# Substitutions in a minibinder against a Butyrivibrio nitroreductase

The target is a nitroreductase from Butyrivibrio: MAGQSAPTDRNRKSARIIFVKEKLVEIYNEALDYLVEKVSKTGSINPLYSSTMRLDAKREEVLWNAEYLVVFIGNKSSLVDAAIAAERMQLEAAALRVGTGYRGDMKEAINNVDDIKEMLGVKNNEEALICFAMGIPDIRYLQPAVKANRKVKYL

The starting binder is an 88-residue minibinder: MEELERLLEEFSKDYSPRMRKRMEAVLAFLKKQGVNVNPRFFLQLLKVLAKTKSFDEFVETSYRILYGFGVIKVSFEEYREFIERYAQ

Computed backbone of the complex, before any changes:
């Protein structure tokens, strides 16, 4: 007979991190479906998300290049710790000349689309707390060196 | 733009000549504006527009999406005039 045990609050104090690469295109397409439907009905975009959503509507490279979506998943009580960890990761990425950018639009989509929650393993008492996109260090690294002292960050 | 043209042709095969013409008008407007878009965004745009039941709904819905995502910046009246003229 299998016993059931609920996670304790201590076991969920820290958000867990998922690096999405293999399923990135599938998750992004589901999120885009949600966001296009939302805008088709409301005609408005959350101002905090609007520039990111507009870039993705025009940027092919966000979907086809090897980009990670980094998702912090946990209880809302872990939001501050997740935000601090996310900022530290983005600073480390910047030191490696890897572009990053917060993705509030993806966070909203994850939290509102059951299929995406299932793909990411988001449980009933959890949510996406922080999402940011992260690139890879390739051509961006070469270009800053050629442009003499100019650093370029990608979103 | 070639990829968007292929997507439109393939997607619109299953829809009425009227709907196809409306979808073609949207792509023609994007070309006029000199704007390219993510092919997957364009496909989702077409999927949403395929559900519309009237010309007015089509024009309003397409404008909401394109303007809301910042793809176009023209007024609704300028957009509507172009779509209406093209899709007649």
């Amino acid at each position: 007979m299998a016993g059931q045990s609920a996670p304790t609050d201590r076991n969920r104090k820290s958000a867990r991190i998922i690096f999405v690469k293999e399923k990135l295109v599938e998750i992004y397409n589901e999120a885009l479906d949600y966001l296009v439907e939302k805008v088709s009905k409301t005609g408005s975009i959350n101002p905090l998300y609007s520039s990111t959503m507009r870039l993705d509507a025009k940027r092919e490279e966000v979907l086809w290049n090897a980009e990670y979506l980094v998702v912090f998943i946990g209880n809302k009580s872990s939001l501050v710790d997740a935000a601090i960890a996310a900022e530290r990761m983005q600073l480390e990425a910047a030191a490696l000349r890897v572009g990053t950018g917060y993705r509030g639009d993806m966070k909203e989509a994850i939290n509102n689309v059951d299929d995406i929650k299932e793909m990411l393993g988001v449980k009933n008492n959890e949510e996406a707390l922080i999402c940011f996109a992260m690139g890879i260090p390739d051509i961006r690294y070469l270009q800053p060196a050629v442009k003499a002292n100019r650093k370029v960050k990608y979103l | 733009m070639e990829e968007l043209e292929r997507l439109l042709e393939e997607f619109s095969k299953d829809y009425s000549p009227r709907m196809r013409k409306r979808m073609e008008a949207v792509l023609a407007f994007l070309k006029k504006q000199g704007v390219n878009v993510n092919p997957r965004f364009f496909l989702q745009l077409l999927k949403v527009l395929a559900k519309t039941k009237s010309f007015d709904e089509f024009v309003e819905t397409s404008y909401r999406i394109l303007y809301g995502f910042g793809v176009i910046k023209v007024s609704f009246e300028e957009y509507r005039e172009f779509i209406e003229r093209y899709a007649q």

All structures and binding effects described here are computed predictions, not laboratory measurements.

## F69Y

Should we worry that F69Y might wreck binding? Yes, binding is predicted to worsen greatly. Binder F69, in helix 4, rests against the nonpolar target residues L35, V36, V39, M53 and A57, whereas the mutant finds no reliable pose. Tyrosine adds only a hydroxyl, which this greasy patch probably accommodates poorly.

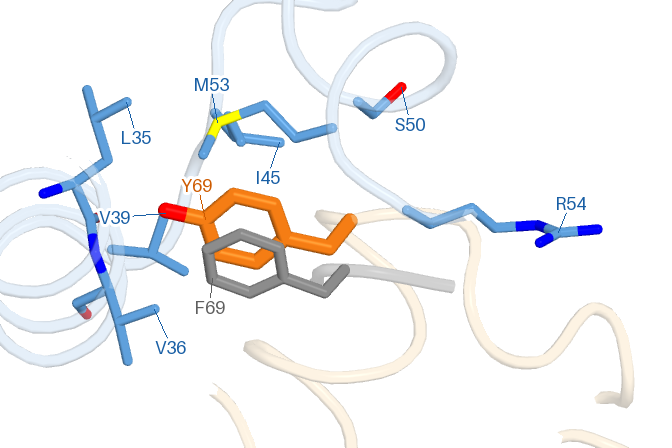
F69Y near target V36, V39 and M53, with the old side chain gray, the new one orange and target residues blue. Each close-up shows one of several predicted models, with close polar atoms joined by dashes; the text follows the consensus of the predictions, so the two can differ.

## R40E and F41I

Is the R40E and F41I mutant predicted to improve on the parent sequence? No, it is a large step backward. In binder helix 3, R40 lies against target N29 and L32, and F41 against target L32, V36 and A57. The mutant cannot be placed with confidence; the reversed charge, the lost ring or both could be responsible.

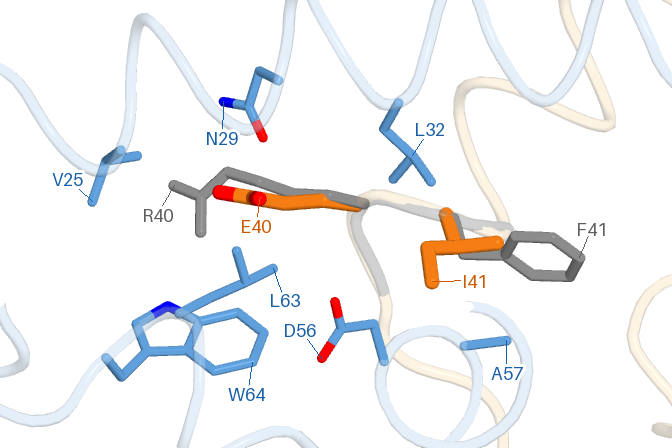
R40E and F41I, overlaid on the parent pose, near target N29, L32 and A57.

## R40H and F69I

Do R40H and F69I make binding tighter? No, predicted binding is weaker. Binder H40 still meets target N29 and L32 and adds a hydrogen bond to D33. Binder I69 keeps only target V39 and M53, and binder F41 loses target L32. Neither substitution can be blamed alone.

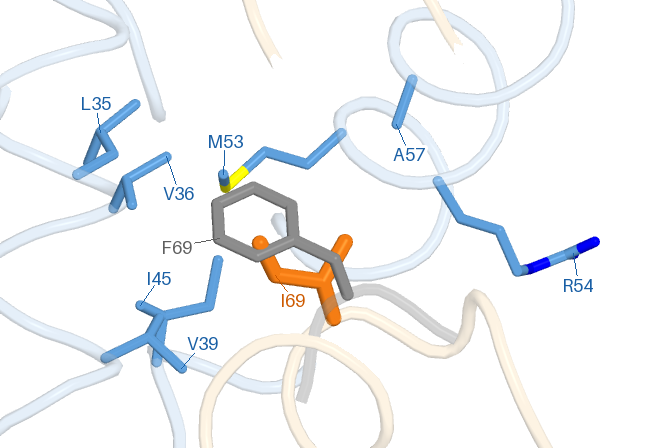
F69I near target V39, M53 and A57.

## R64N and F69Q

Is there reason to fear R64N with F69Q? Yes, binding is expected to suffer badly. In the parent sequence, binder R64 touches target S40 and G43 and hydrogen-bonds to the S40 backbone. The mutant has no dependable pose. Asparagine may be too short for that bond, and glutamine brings a polar amide to the nonpolar patch.

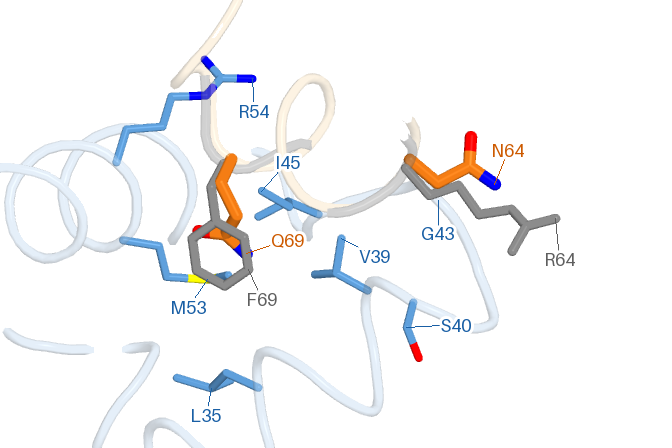
R64N and F69Q, overlaid on the parent pose, near target S40, G43 and M53.

## I65Y

Would I65Y be an improvement? No, it is a large predicted setback. Binder I65, in helix 4, sits against target V36 and S40, and with tyrosine there no convincing complex emerges. The ring may be too bulky or too polar to lie against this target helix.

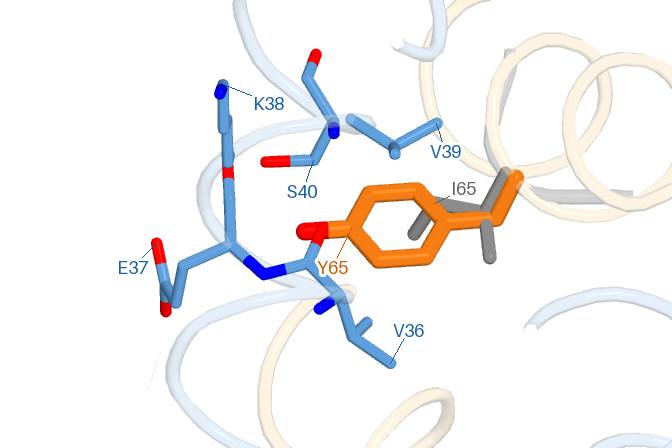
I65Y, overlaid on the parent pose, near target V36 and S40.

## F69E

Does the F69E mutant bind more tightly than the parent sequence? No, modelled binding is far weaker. The phenylalanine's hydrophobic packing gives way to an uncertain pose. Burying a carboxylate beside target V39 and M53 would be costly, which fits the idea that binder position 69 needs a nonpolar side chain.

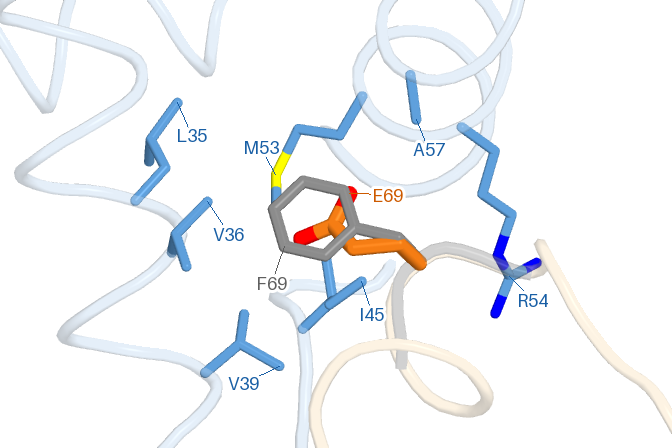
F69E, overlaid on the parent pose, near target V36, V39 and M53.

## R40A

Should we be concerned about R40A? Yes, binding is predicted to deteriorate sharply. Where binder R40 leans on target N29 and L32, alanine only grazes N29, and the binder shifts. The long arginine side chain apparently helps hold helix 3 in position.

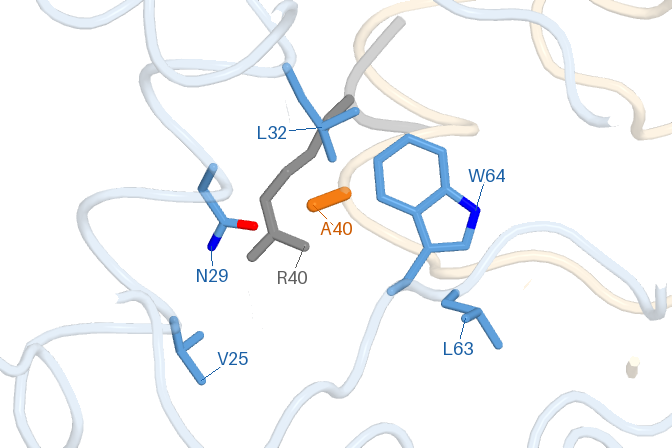
R40A near target N29 and L32.

## Q44S and F69V

Are Q44S and F69V predicted to improve on the parent sequence? Yes, they are an improvement, and both are carried forward. Binder S44 keeps the glutamine's contacts with target D33 and V36, adds L32, and hydrogen-bonds to D33. Binder V69 stays nonpolar but reaches only target V39 and M53.

Elsewhere, binder K47 gains a salt bridge to target D33, binder R40 bonds to the target N29 backbone, and binder V48 meets target V36, although binder F41 loses target L32. Smaller side chains may let helix 3 settle more snugly, but the credit belongs to the pair.

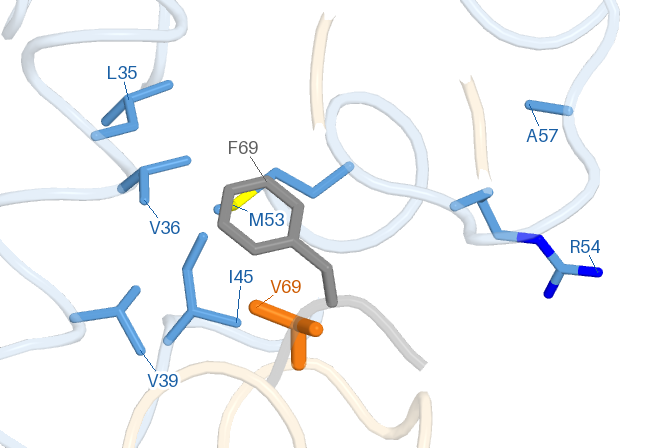
F69V near target V39, M53 and A57.

## T61A and F76E

Do T61A and F76E tighten binding? Yes, predicted binding is tighter, and this mutant becomes the parent sequence. Binder residue 61 only brushes target S40 before and after, and binder residue 76, in helix 5, makes no lasting contact in either form. Binder S44 loses its packing with target L32. These contacts do not explain the gain.

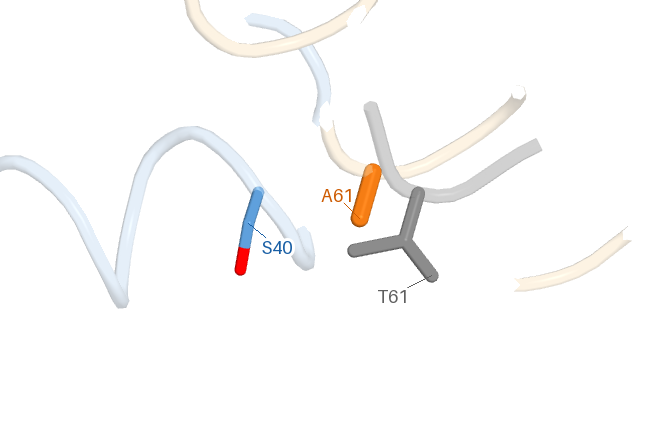
T61A near target S40.

## I65N

Might I65N spoil binding? Yes, it is expected to become much worse. Binder N65 leaves target V36 and S40 and hydrogen-bonds to the backbone of target G43 and I45. The pose moves, and binder S44 loses its bond to target D33. Together with I65Y, this suggests that the position needs a moderately sized, nonpolar side chain.

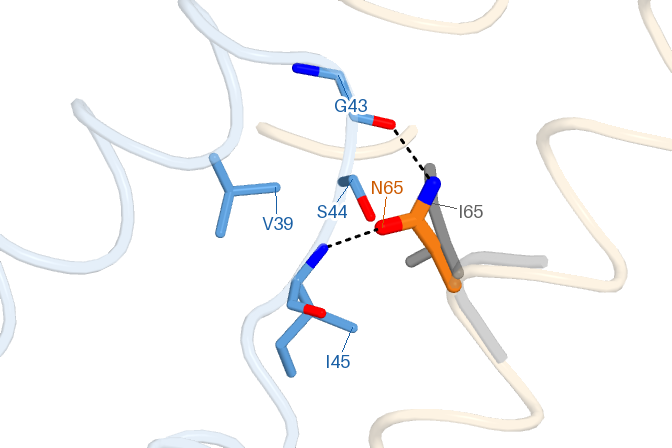
I65N near target G43, S44 and I45, with the old binder overlaid on the new pose.

## P39A and R64M

Is P39A with R64M an advance on the parent sequence? No, it is a predicted step backward. Alanine gives up binder P39's contact with target E60. Binder M64 still lies against target S40 and G43, but its side chain cannot donate the hydrogen bond to the S40 backbone. Either loss could matter.

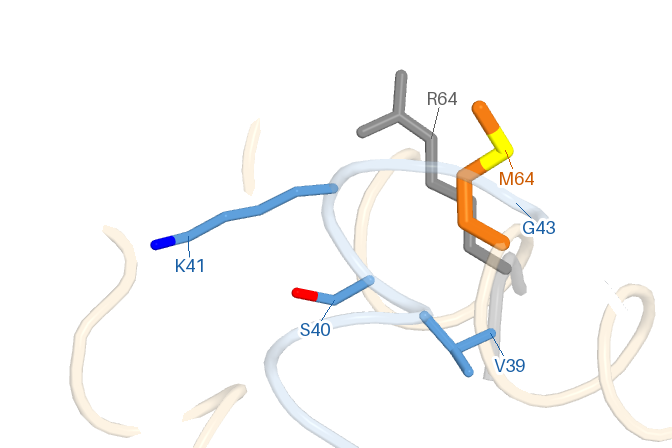
R64M near target S40 and G43.

## V37A and K47S

Does the V37A and K47S mutant hold the target more tightly? No, computed binding is weaker. Binder loop residue 37 loses its faint contact with target A57 and K58. The salt bridges from binder K47 to target D33 and from binder K51 to target E37 also disappear. Lost charge pairing is a plausible cause, though neither substitution is tested alone.

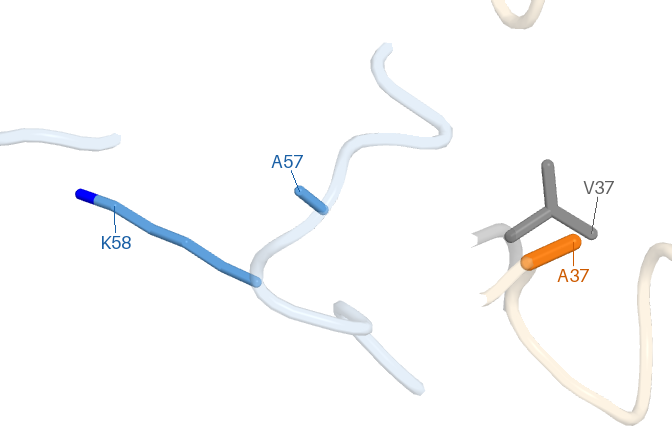
V37A near target A57 and K58.

## V37M

Should we worry about V37M? No, it is predicted to enhance binding, and it joins the parent sequence. Binder M37 itself only skims target A57, so the benefit seems indirect. Binder F41 now reaches target M53 and D56, and binder R64 gains a hydrogen bond to the target K41 backbone, while binder V69 loses target V39.

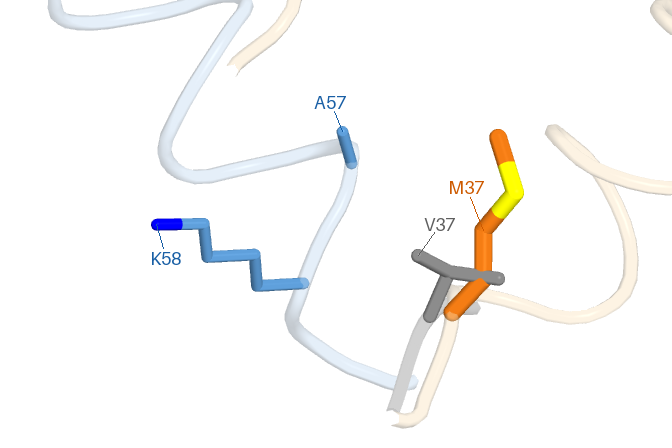
V37M near target A57 and K58.

## N38P and R80K

Would N38P and R80K improve on the parent sequence? No, the prediction is a step down. Binder loop residue N38 hydrogen-bonds to the backbone of target D56, A57 and R59. Proline still touches this stretch, but has neither a side-chain amide nor a backbone NH, and those bonds vanish, as does the one from binder G68 to target R54. Binder residue 80 has no stable target contact, making N38P the likelier, though unproven, cause.

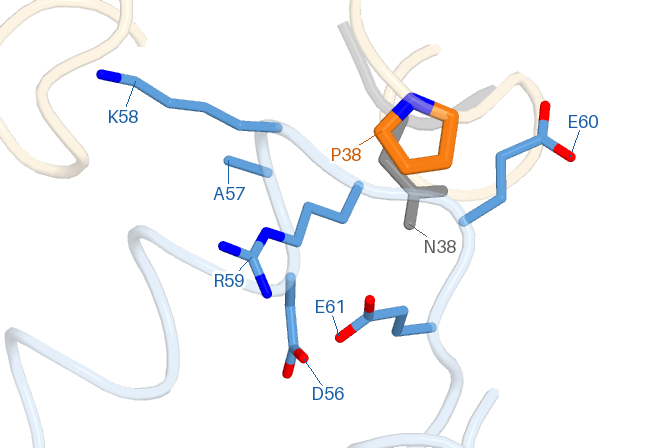
N38P near target D56, A57, K58 and R59.

## V48H and V69N

Is binding tighter with V48H and V69N? No, it is modelled as far weaker. In the parent sequence, binder V48 contacts target V36 and E37, and binder V69 contacts target A57. The mutant has no trustworthy pose, possibly because both substitutions bring polar groups to nonpolar contacts.

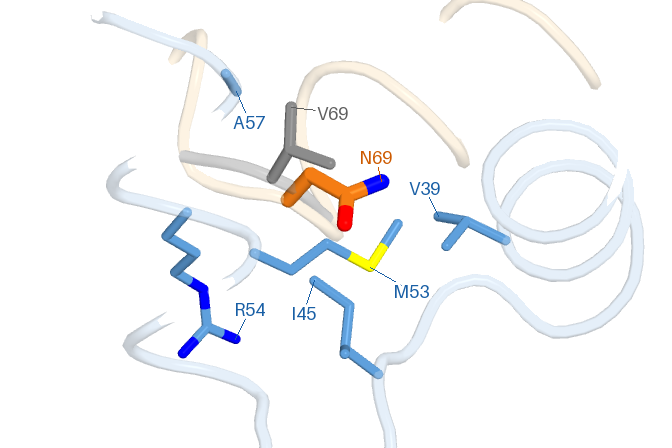
V69N, overlaid on the parent pose, near target V39, M53 and A57.

## M37Q and S44K

Could M37Q and S44K damage binding? Yes, the predicted damage is severe. Binder Q37, like the methionine, hardly reaches target A57. Binder K44 replaces serine's hydrogen bond to target D33 with a salt bridge and spreads onto N29 and L32. Meanwhile, binder R40 loses its own bridge to target D33, along with its packing and backbone bond at N29. The lysine may be displacing a more useful neighbor, though M37Q could also contribute.

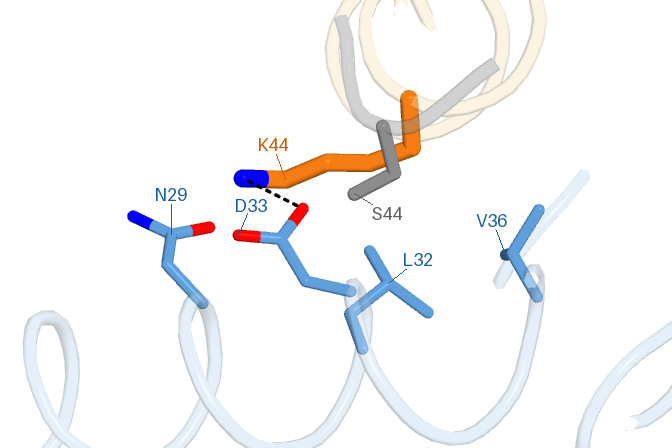
S44K near target N29, L32, D33 and V36.

## V48Q

Is V48Q expected to be an improvement? No, it is a step backward. Binder Q48 still meets target V36 and E37, but binder K51 loses its salt bridge to target E37, and binder R64 its bond to the target K41 backbone. The longer, polar side chain may disturb the fit around it.

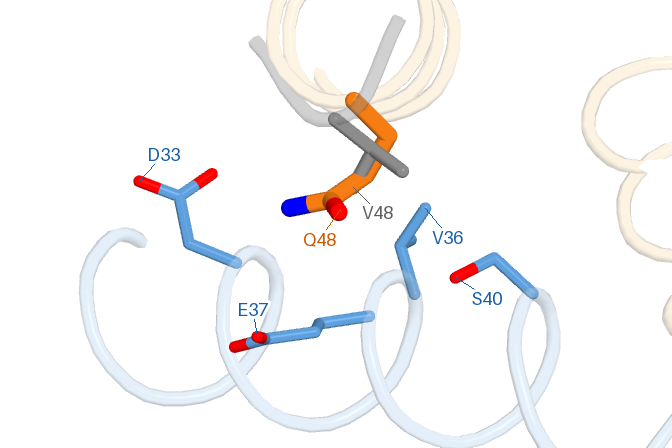
V48Q near target V36 and E37.

## S44F

Does S44F give tighter binding than the parent sequence? No, predicted binding is much weaker. Binder S44 hydrogen-bonds to target D33 and nestles against V36, whereas the mutant's placement is uncertain. Phenylalanine cannot make that bond and is probably too large for the space.

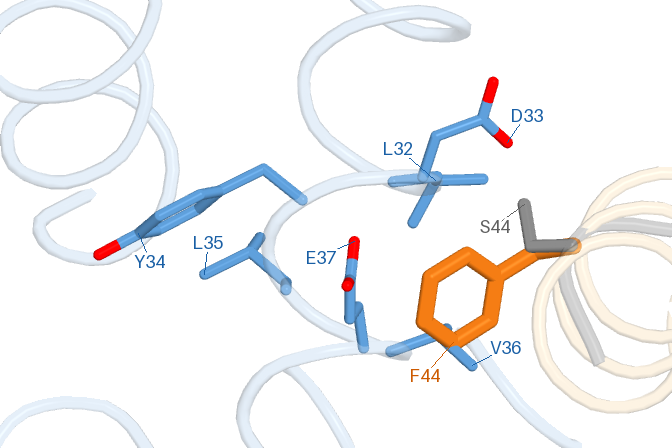
S44F, overlaid on the parent pose, near target L32, D33 and V36.

## What this target wants from a binder

The best design carries V37M, Q44S, T61A, F69V and F76E. It has a confidently modelled interface and is predicted to bind far better than the starting binder.

Its sequence is: MEELERLLEEFSKDYSPRMRKRMEAVLAFLKKQGVNMNPRFFLSLLKVLAKTKSFDEFVEASYRILYGVGVIKVSEEEYREFIERYAQ

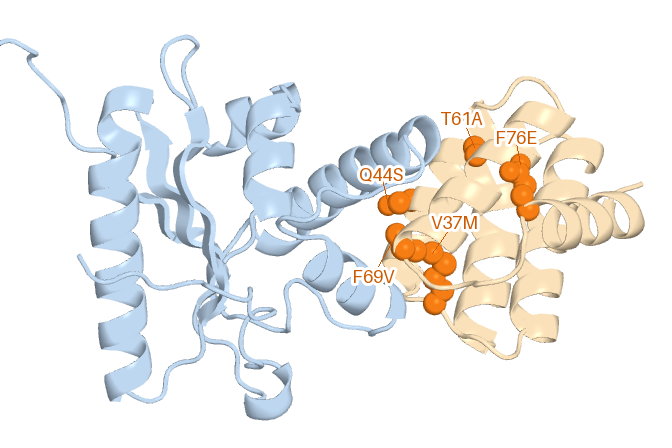
The whole final complex, with the target pale blue, the binder pale orange and side chains that differ from the start as orange spheres.

The predictions favor a hydrophobic center, with binder F41, V48, I65 and V69 covering the target helices around L32, V36, M53 and A57. Binder position 69 appears to need nonpolar character more than size, since valine serves when paired with Q44S.

Around that center, they favor binder R40, K47 and K51 as positive partners for target D33 and E37, with a small hydrogen-bonding serine at binder position 44. Binder N38 and R64 hold the edges through hydrogen bonds to the target backbone. Methionine at binder position 37 and the T61A and F76E pair are also favored, despite little direct contact.

The predictions argue against polar or charged side chains at binder positions 48, 65 and 69, bulk at 44, shortening R40, and substitutions that give up the hydrogen bonds of N38 or R64.